# A minibinder against phosphoribosylglycinamide formyltransferase 1

The starting design is a 93-residue minibinder that lays one strand along a strand of its target, phosphoribosylglycinamide formyltransferase 1 from an Altiarchaeales archaeon. The structures and binding effects described here, however plausible, are computed predictions and not measurements.

Target sequence, possibly one domain of the protein: MKVHRMALAHGVKISGCTVMFVDEGKDTGPIIIQKAVPVLEDDTEDTLAERVMSAEKVAYSEALRLFGENRLQVLGDRVRILRKD

Starting design: SIFSPFKFRIEGYSLEFLRSDSSAGLAIQRSGSPNRLALFLRPDSDDEEKFIVEIRLYEGDDSEVLETLRFSKDVSLEEIQEKFEEAHEEVRR

A model of the two together, with the target as the first chain:
Amino acid sequence: MKVHRMALAHGVKISGCTVMFVDEGKDTGPIIIQKAVPVLEDDTEDTLAERVMSAEKVAYSEALRLFGENRLQVLGDRVRILRKD
Amino acid sequence: SIFSPFKFRIEGYSLEFLRSDSSAGLAIQRSGSPNRLALFLRPDSDDEEKFIVEIRLYEGDDSEVLETLRFSKDVSLEEIQEKFEEAHEEVRR
């Protein structure tokens, strides 16, 4: 909730989420998927949170599927999504 | 090389761990938040028919293990996803 309150207070127009590789430490690895959602003029914390939550579920489900299909190739700081062949 | 991939199947999908002596994970981070929810997968060194899923919450520089799960190698991705979604719902408040 706090992040959505801050987004609304600062007039942010785009929110969303990022799915990325990580190690067990605190460092993040390359990005797999990002989803953007609009912040609407009449949003509340609750309506924005629900929109972001829906995008998060889609993004994470897609990333997990690609991981299970062995379609994520790490190339330095980038991820290439391979075709399903 | 000291690293060898570990490969196993989850219900029609092949998984490969790129670092046999460490875990790799997938995390989701909400835009503007320092928090990340992560899922780590590794082979179960005590039971070759299983693998371990660890769910961790990172809050800035701090982390905690929320759950440690053992699955058979024929578990569905849907089962793994369901457990992650439960943890995701818990921490999004």

The binder's first strand pairs, backbone to backbone, with target Gly16, Thr18, Met20 and Val22. From it, Leu26 and Ile28 reach a largely hydrophobic surface around target Tyr60, while Arg30 forms a salt bridge with target Glu56. The binder's helix lies against the target helix bearing Tyr60 and Leu64. Each candidate is compared with the template, the best design so far.

## The helix and the edges of the site

The first candidate is Gln81Leu/Glu85Asn. Gln81 hydrogen-bonds to target Ser61 and touches Leu64, while Glu85 only grazes Ser61. Predicted binding is stronger, and this becomes the template. Leu81 rests on target Tyr60, Ser61 and Leu64, whereas Asn85 hardly reaches target Lys57. Nonpolar packing may be worth more here than the lost hydrogen bond, though the mutations are not separated.

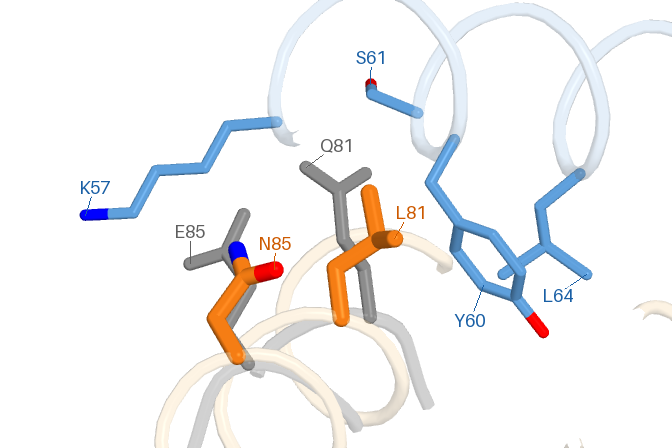
Gln81Leu/Glu85Asn beside target Lys57, Tyr60, Ser61 and Leu64, with old side chains gray, new ones orange and target residues blue. The close-ups each come from a single predicted structure, whose polar contacts are dashed; the text follows the consensus of the predictions, so the two can differ.

Phe8Gln/Leu77Val changes a loop residue touching target Phe67 and a helix residue covering target Leu64 and Arg65. The pair is predicted to be neutral, so the template stays. Gln8 has no stable contact and Val77 keeps only Leu64, suggesting that the surrendered contacts contribute little.

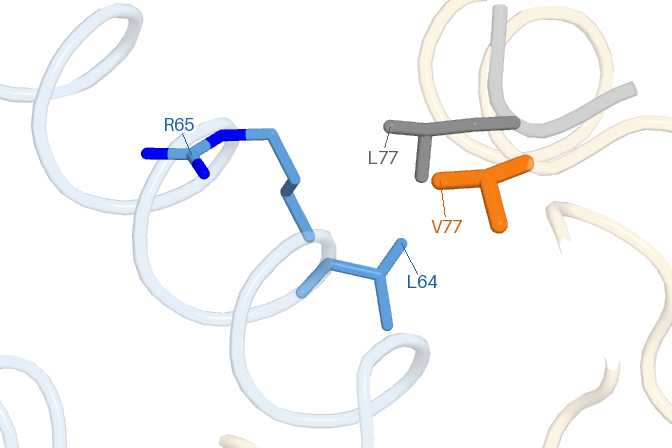
Leu77Val beside target Leu64 and Arg65.

In Phe3Tyr/Arg92Tyr, the old Phe3 has no lasting partner and Arg92 leans on target Met53. By the model, this candidate is more likely to bind, and both mutations are carried forward. Tyr3 settles against target Phe21, Gly29, Pro30 and Val74, while Tyr92 merely brushes target Met1 and Met53. The newly covered patch is a plausible cause, as are contacts gained elsewhere, including binder Leu39 with target Tyr60.

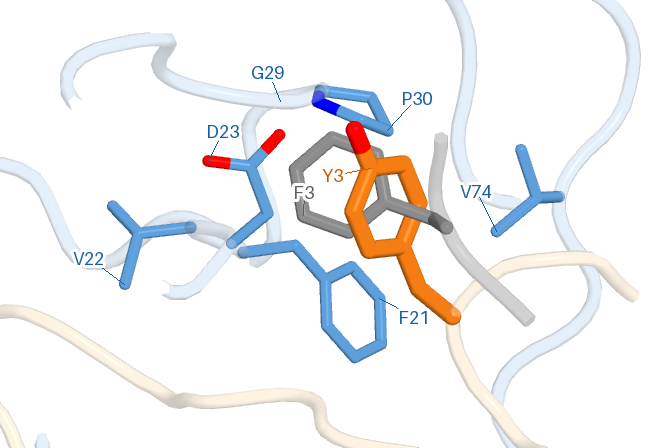
Phe3Tyr near target Phe21, Gly29, Pro30 and Val74, with the old binder superimposed on the new pose.

Leu41Phe/Ser63Tyr replaces a second-strand leucine that scarcely reaches target Phe67 and a serine with no regular target contact. Predicted affinity is higher, making this the new template. Phe41 meets both Leu64 and Phe67 of the target, and binder Arg56 gains a salt bridge to target Glu24. The larger ring probably fills hydrophobic space that leucine leaves open, although Tyr63, still out of contact, could act indirectly.

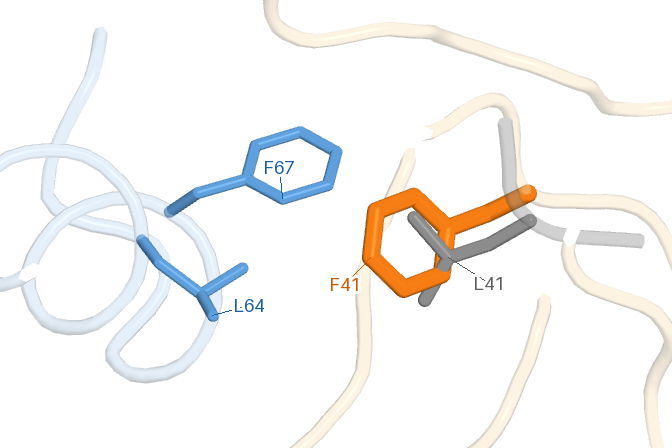
Leu41Phe beside target Leu64 and Phe67.

Ser23Asp/Leu77Ile alters a loop serine grazing target Glu24 and the leucine over target Leu64 and Arg65. Predicted binding is essentially unchanged, and neither mutation is kept. Ile77 preserves leucine's contacts. Asp23 brings a negative charge near target Glu24, a repulsion that a loop may be able to accommodate.

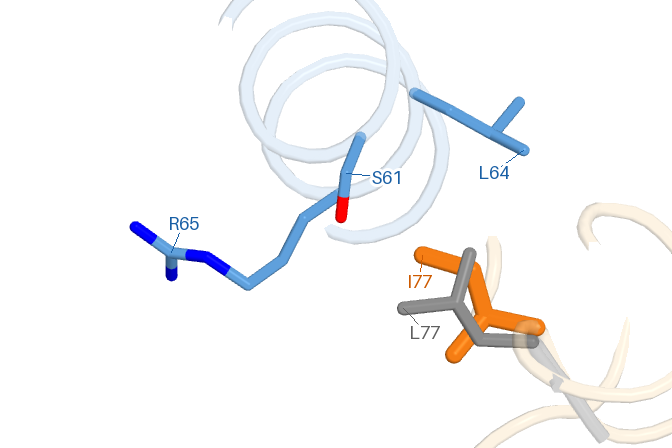
Leu77Ile beside target Ser61, Leu64 and Arg65.

## The first two strands

Ala27Val/Arg30Ile falls on the pairing strand. Ala27 bonds to the backbone of target Met20 and touches Val22; Arg30 lies along target Val3, His4, Val52 and Glu56, with a hydrogen bond to His4 and a salt bridge to Glu56. The candidate is far inferior by the score and is dropped. Val27 keeps the pairing and Ile30 touches the same neighbors as arginine, but both polar bonds disappear. This pocket seems to need a charged tip as well as a nonpolar stem, though valine's added bulk may share the blame.

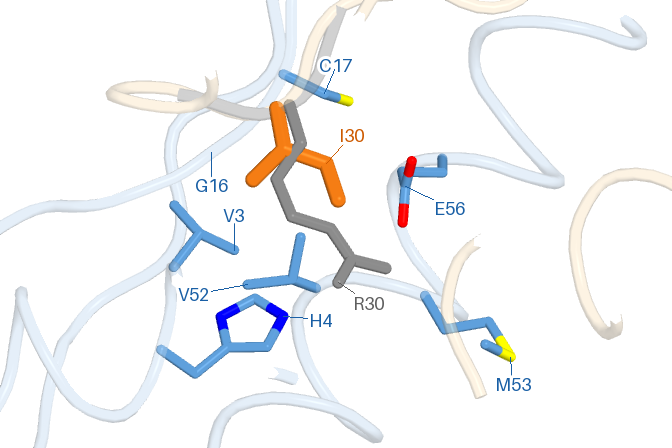
Arg30Ile among target Val3, His4, Val52 and Glu56.

Leu39Ala/Asp61Trp changes Leu39, which contacts target Tyr60 through both its side chain and a backbone hydrogen bond, and Asp61, which touches target Lys26. Predicted affinity holds level, and the template stands. Ala39 gives up the packing but retains the hydrogen bond, while Trp61 only skims target Asp27. The backbone may matter more than the side chain at position 39.

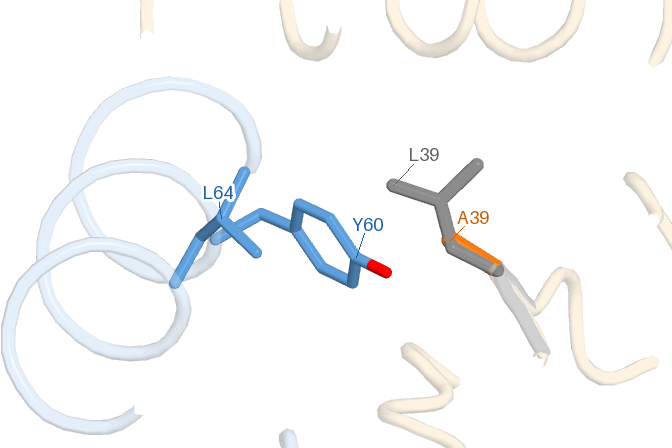
Leu39Ala near target Tyr60 and Leu64.

Leu39Trp/Asn85Tyr enlarges that same neighbor of target Tyr60, along with the asparagine at the fringe of target Lys57. Predicted binding is much weaker, and the pair is rejected. Tyr85 packs against Lys57 and bonds to its backbone, but Trp39 loses the hydrogen bond to Tyr60, and binder Phe41 leaves target Leu64. The indole may be too bulky to let the second strand sit close.

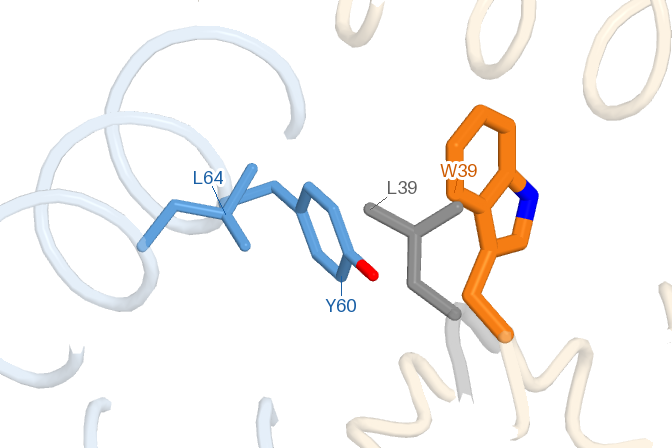
Leu39Trp near target Tyr60 and Leu64.

Gln29Gly/Leu81Gln removes the side chain from a residue paired with target Thr18 and restores glutamine where leucine covers target Ser61 and Leu64. The model finds it less likely to bind, so it is set aside. Gly29 still pairs, and Gln81 regains the hydrogen bond to Ser61 but misses Leu64. This fits a preference for nonpolar packing at position 81, although glycine may also loosen the strand.

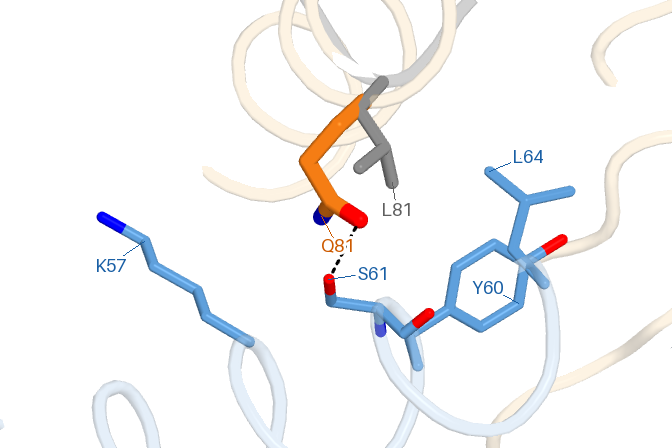
Leu81Gln beside target Lys57, Tyr60, Ser61 and Leu64.

## Around target Tyr60 and along the rim

In Ile28Thr/Phe84Gln, two residues on target Tyr60 become polar; Ile28 also touches target Cys17, Val19 and Glu56. The change is predicted to be deleterious and is not retained. Both new residues still reach Tyr60, but Thr28 loses isoleucine's other partners. Poorer burial of nonpolar surface is the likely cost.

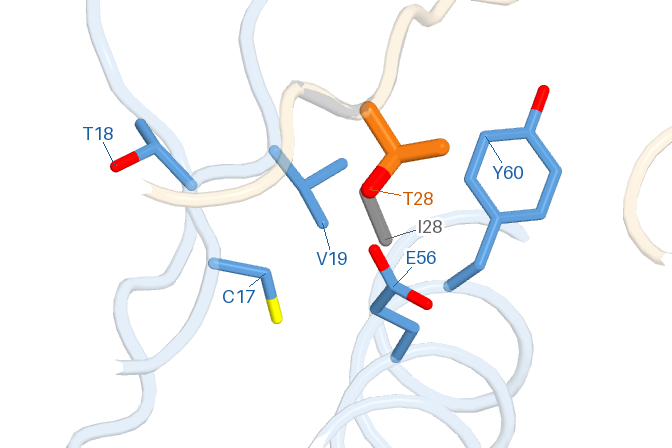
Ile28Thr among target Cys17, Val19, Glu56 and Tyr60.

Arg9His/Leu77Phe combines a loop position lacking steady target contact with the leucine on target Leu64 and Arg65. The candidate is about equal by the score, leaving the template in place. His9 remains uninvolved, and Phe77 adds target Ser61. With valine, isoleucine and phenylalanine all tolerated, position 77 appears undemanding about nonpolar shape.

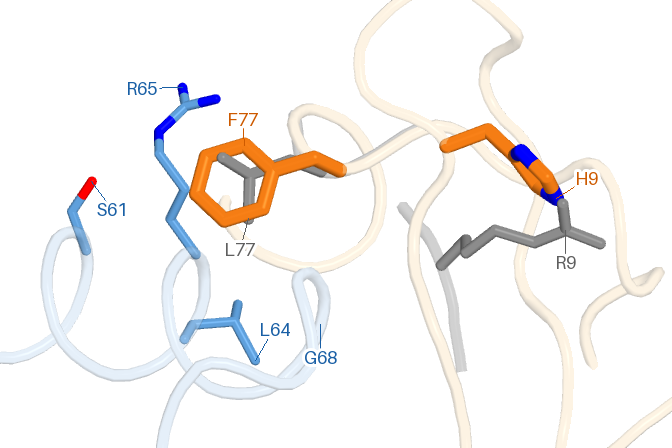
Leu77Phe/Arg9His with target Ser61, Leu64, Arg65 and Gly68.

Lys7Arg/Phe40Met exchanges a lysine just reaching target Asn70 and a ring spread over target Val22, Asp23 and Glu24. Predicted affinity is far lower, and the candidate is discarded. Arg7 grazes target Gln34, Met40 hardly touches Glu24, and the binder shifts on the target. A flat, rigid ring may brace this end of the sheet as flexible methionine cannot, though Arg7 is not tested alone.

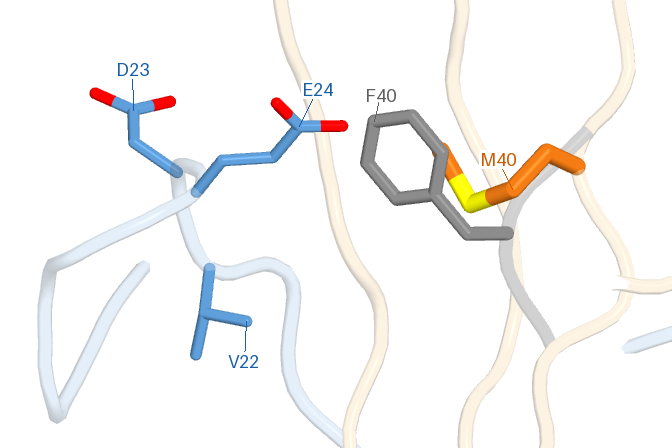
Phe40Met beside target Val22, Asp23 and Glu24.

Leu26Ser/Leu81Met replaces one leucine nestled among target Phe21, Tyr60, Leu64 and Phe67 and another on target Ser61 and Leu64. Predicted binding weakens, so both leucines stay. Met81 keeps its predecessor's contacts and adds Tyr60. Ser26 gains a hydrogen bond to Tyr60 but abandons the other three residues, making an underfilled hydrophobic pocket the likelier explanation.

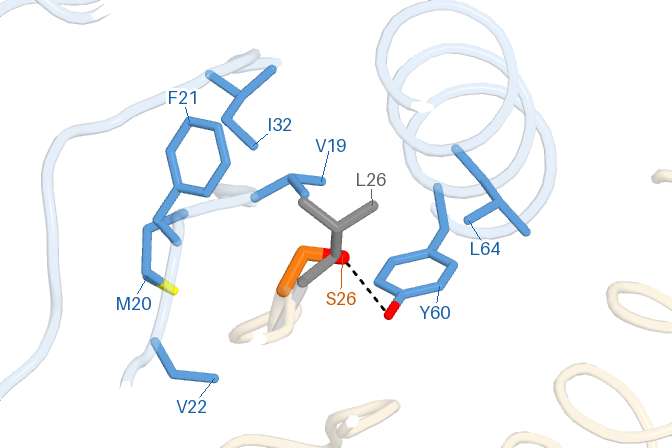
Leu26Ser near target Phe21, Tyr60 and Leu64.

Gln29His/Leu39Phe revisits the backbone partners of target Thr18 and Tyr60, respectively. The result is inferior by the score and is passed over. His29 maintains the pairing, but Phe39 loses the hydrogen bond and most contact with Tyr60, and binder Phe41 again parts from target Leu64. The resemblance to Trp39 suggests that a ring fits poorly here.

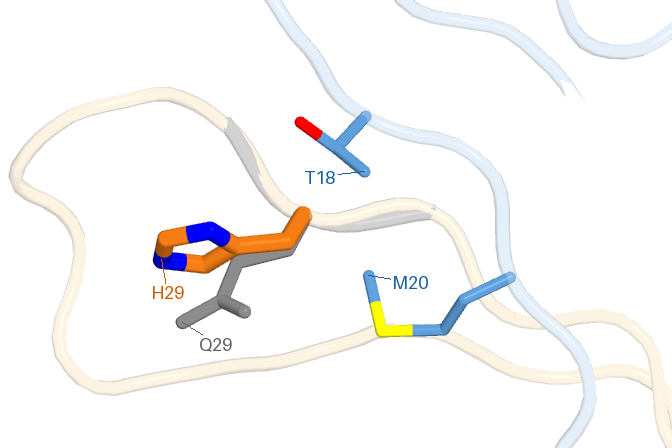
Gln29His beside target Thr18 and Met20.

Ile2Phe/Ser23Tyr puts rings at two loop positions that only brush the target, at Val74 and Glu24 respectively. The effect is predicted to be neutral, and the template is kept. Phe2 finds no stable partner, while Tyr23 spreads across target Phe21, Val22, Asp23, Gly29, Pro30 and Val74. The contacts do not explain why so much packing brings no gain.

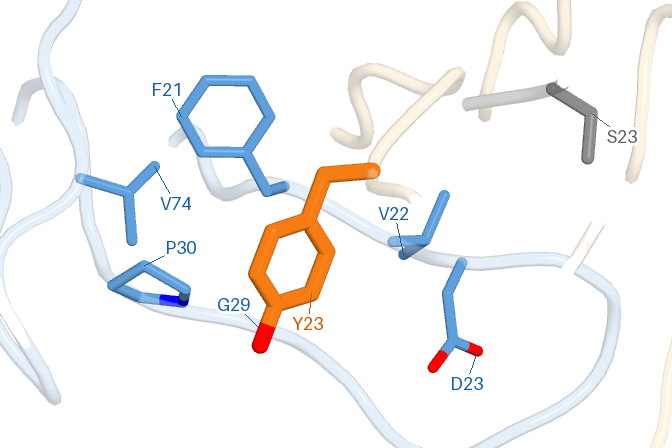
Ser23Tyr near target Phe21, Asp23, Pro30 and Val74, with the old binder superimposed on the new pose.

Leu81Ile/Phe84Leu reshapes the helix face, where Leu81 meets target Ser61 and Leu64 and Phe84 meets target Tyr60. This candidate is much less likely to bind, by the model, and is not adopted. Ile81 has the same partners, but Leu84 touches Leu64 instead of Tyr60, which also loses its packing with binder Leu26 and its hydrogen bond to binder Leu39. As with Gln84, removing the ring may weaken the cluster around Tyr60; branched isoleucine may also suit the helix less well.

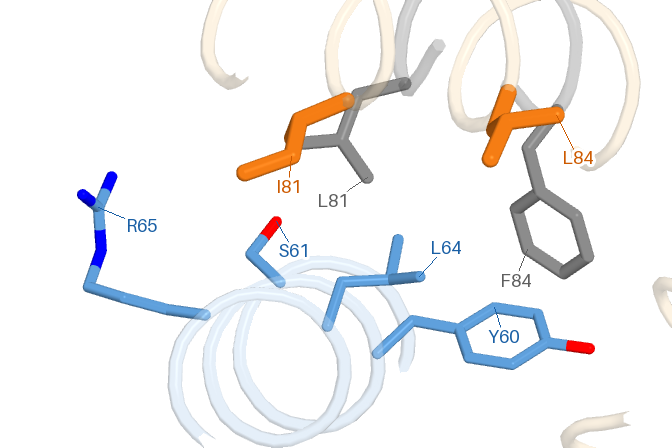
Leu81Ile/Phe84Leu with target Tyr60, Ser61, Leu64 and Arg65.

Leu39Phe/Arg56Lys changes the leucine bonded to target Tyr60 and the arginine that forms a salt bridge with target Glu24. Predicted affinity drops sharply, and the template is unchanged. Neither new residue holds a steady target contact. The ring at position 39 probably disturbs the fit again, and the shorter lysine's missing salt bridge may add to the loss.

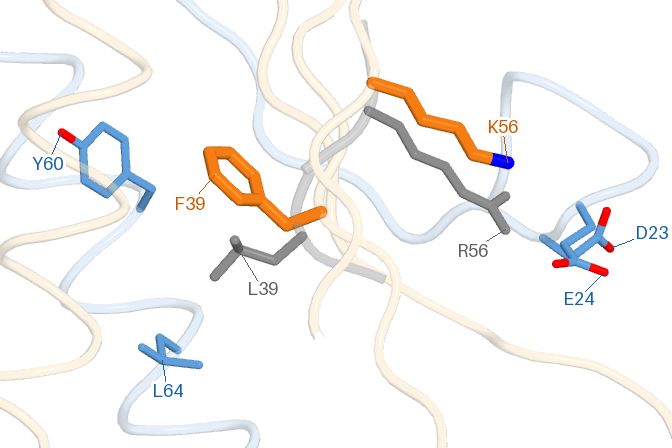
Leu39Phe/Arg56Lys with target Asp23, Glu24, Tyr60 and Leu64.

## The interface as a whole

The best design is the fourth candidate, carrying Phe3Tyr/Leu41Phe/Ser63Tyr/Gln81Leu/Glu85Asn/Arg92Tyr. It is far superior to the start by the score, and its interface is predicted with confidence. Tyr3 is no longer among its steady contacts, so that residue's contribution remains uncertain.

Final sequence: SIYSPFKFRIEGYSLEFLRSDSSAGLAIQRSGSPNRLALFFRPDSDDEEKFIVEIRLYEGDDYEVLETLRFSKDVSLEEILEKFNEAHEEVYR

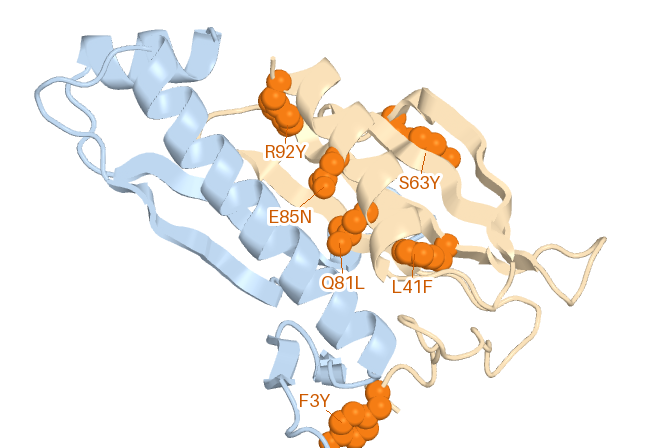
The final complex, with the target pale blue, the binder pale orange and side chains that differ from the start as orange spheres.

Because the mutations come in pairs, individual preferences are inferences. The predictions favor a binder strand paired with target Gly16 through Val22, supported by hydrophobic cover over target Tyr60, Leu64 and Phe67. On the binder, that means Leu26 and Ile28 in the strand, Phe41 beside them, and Leu81 and Phe84 in the helix. Arg30 suits the pocket at target His4 and Glu56, while Phe40 and perhaps Arg56 secure the end near target Glu24.

Binder position 39 does best with leucine or alanine, which preserve its backbone bond to target Tyr60. Position 77 accepts varied nonpolar residues, and extra loop contacts need not help. The predictions argue against rings at binder position 39, polar residues at 26, 28, 81 or 84, removing the rings at 40 or 84, and giving up the charge at 30.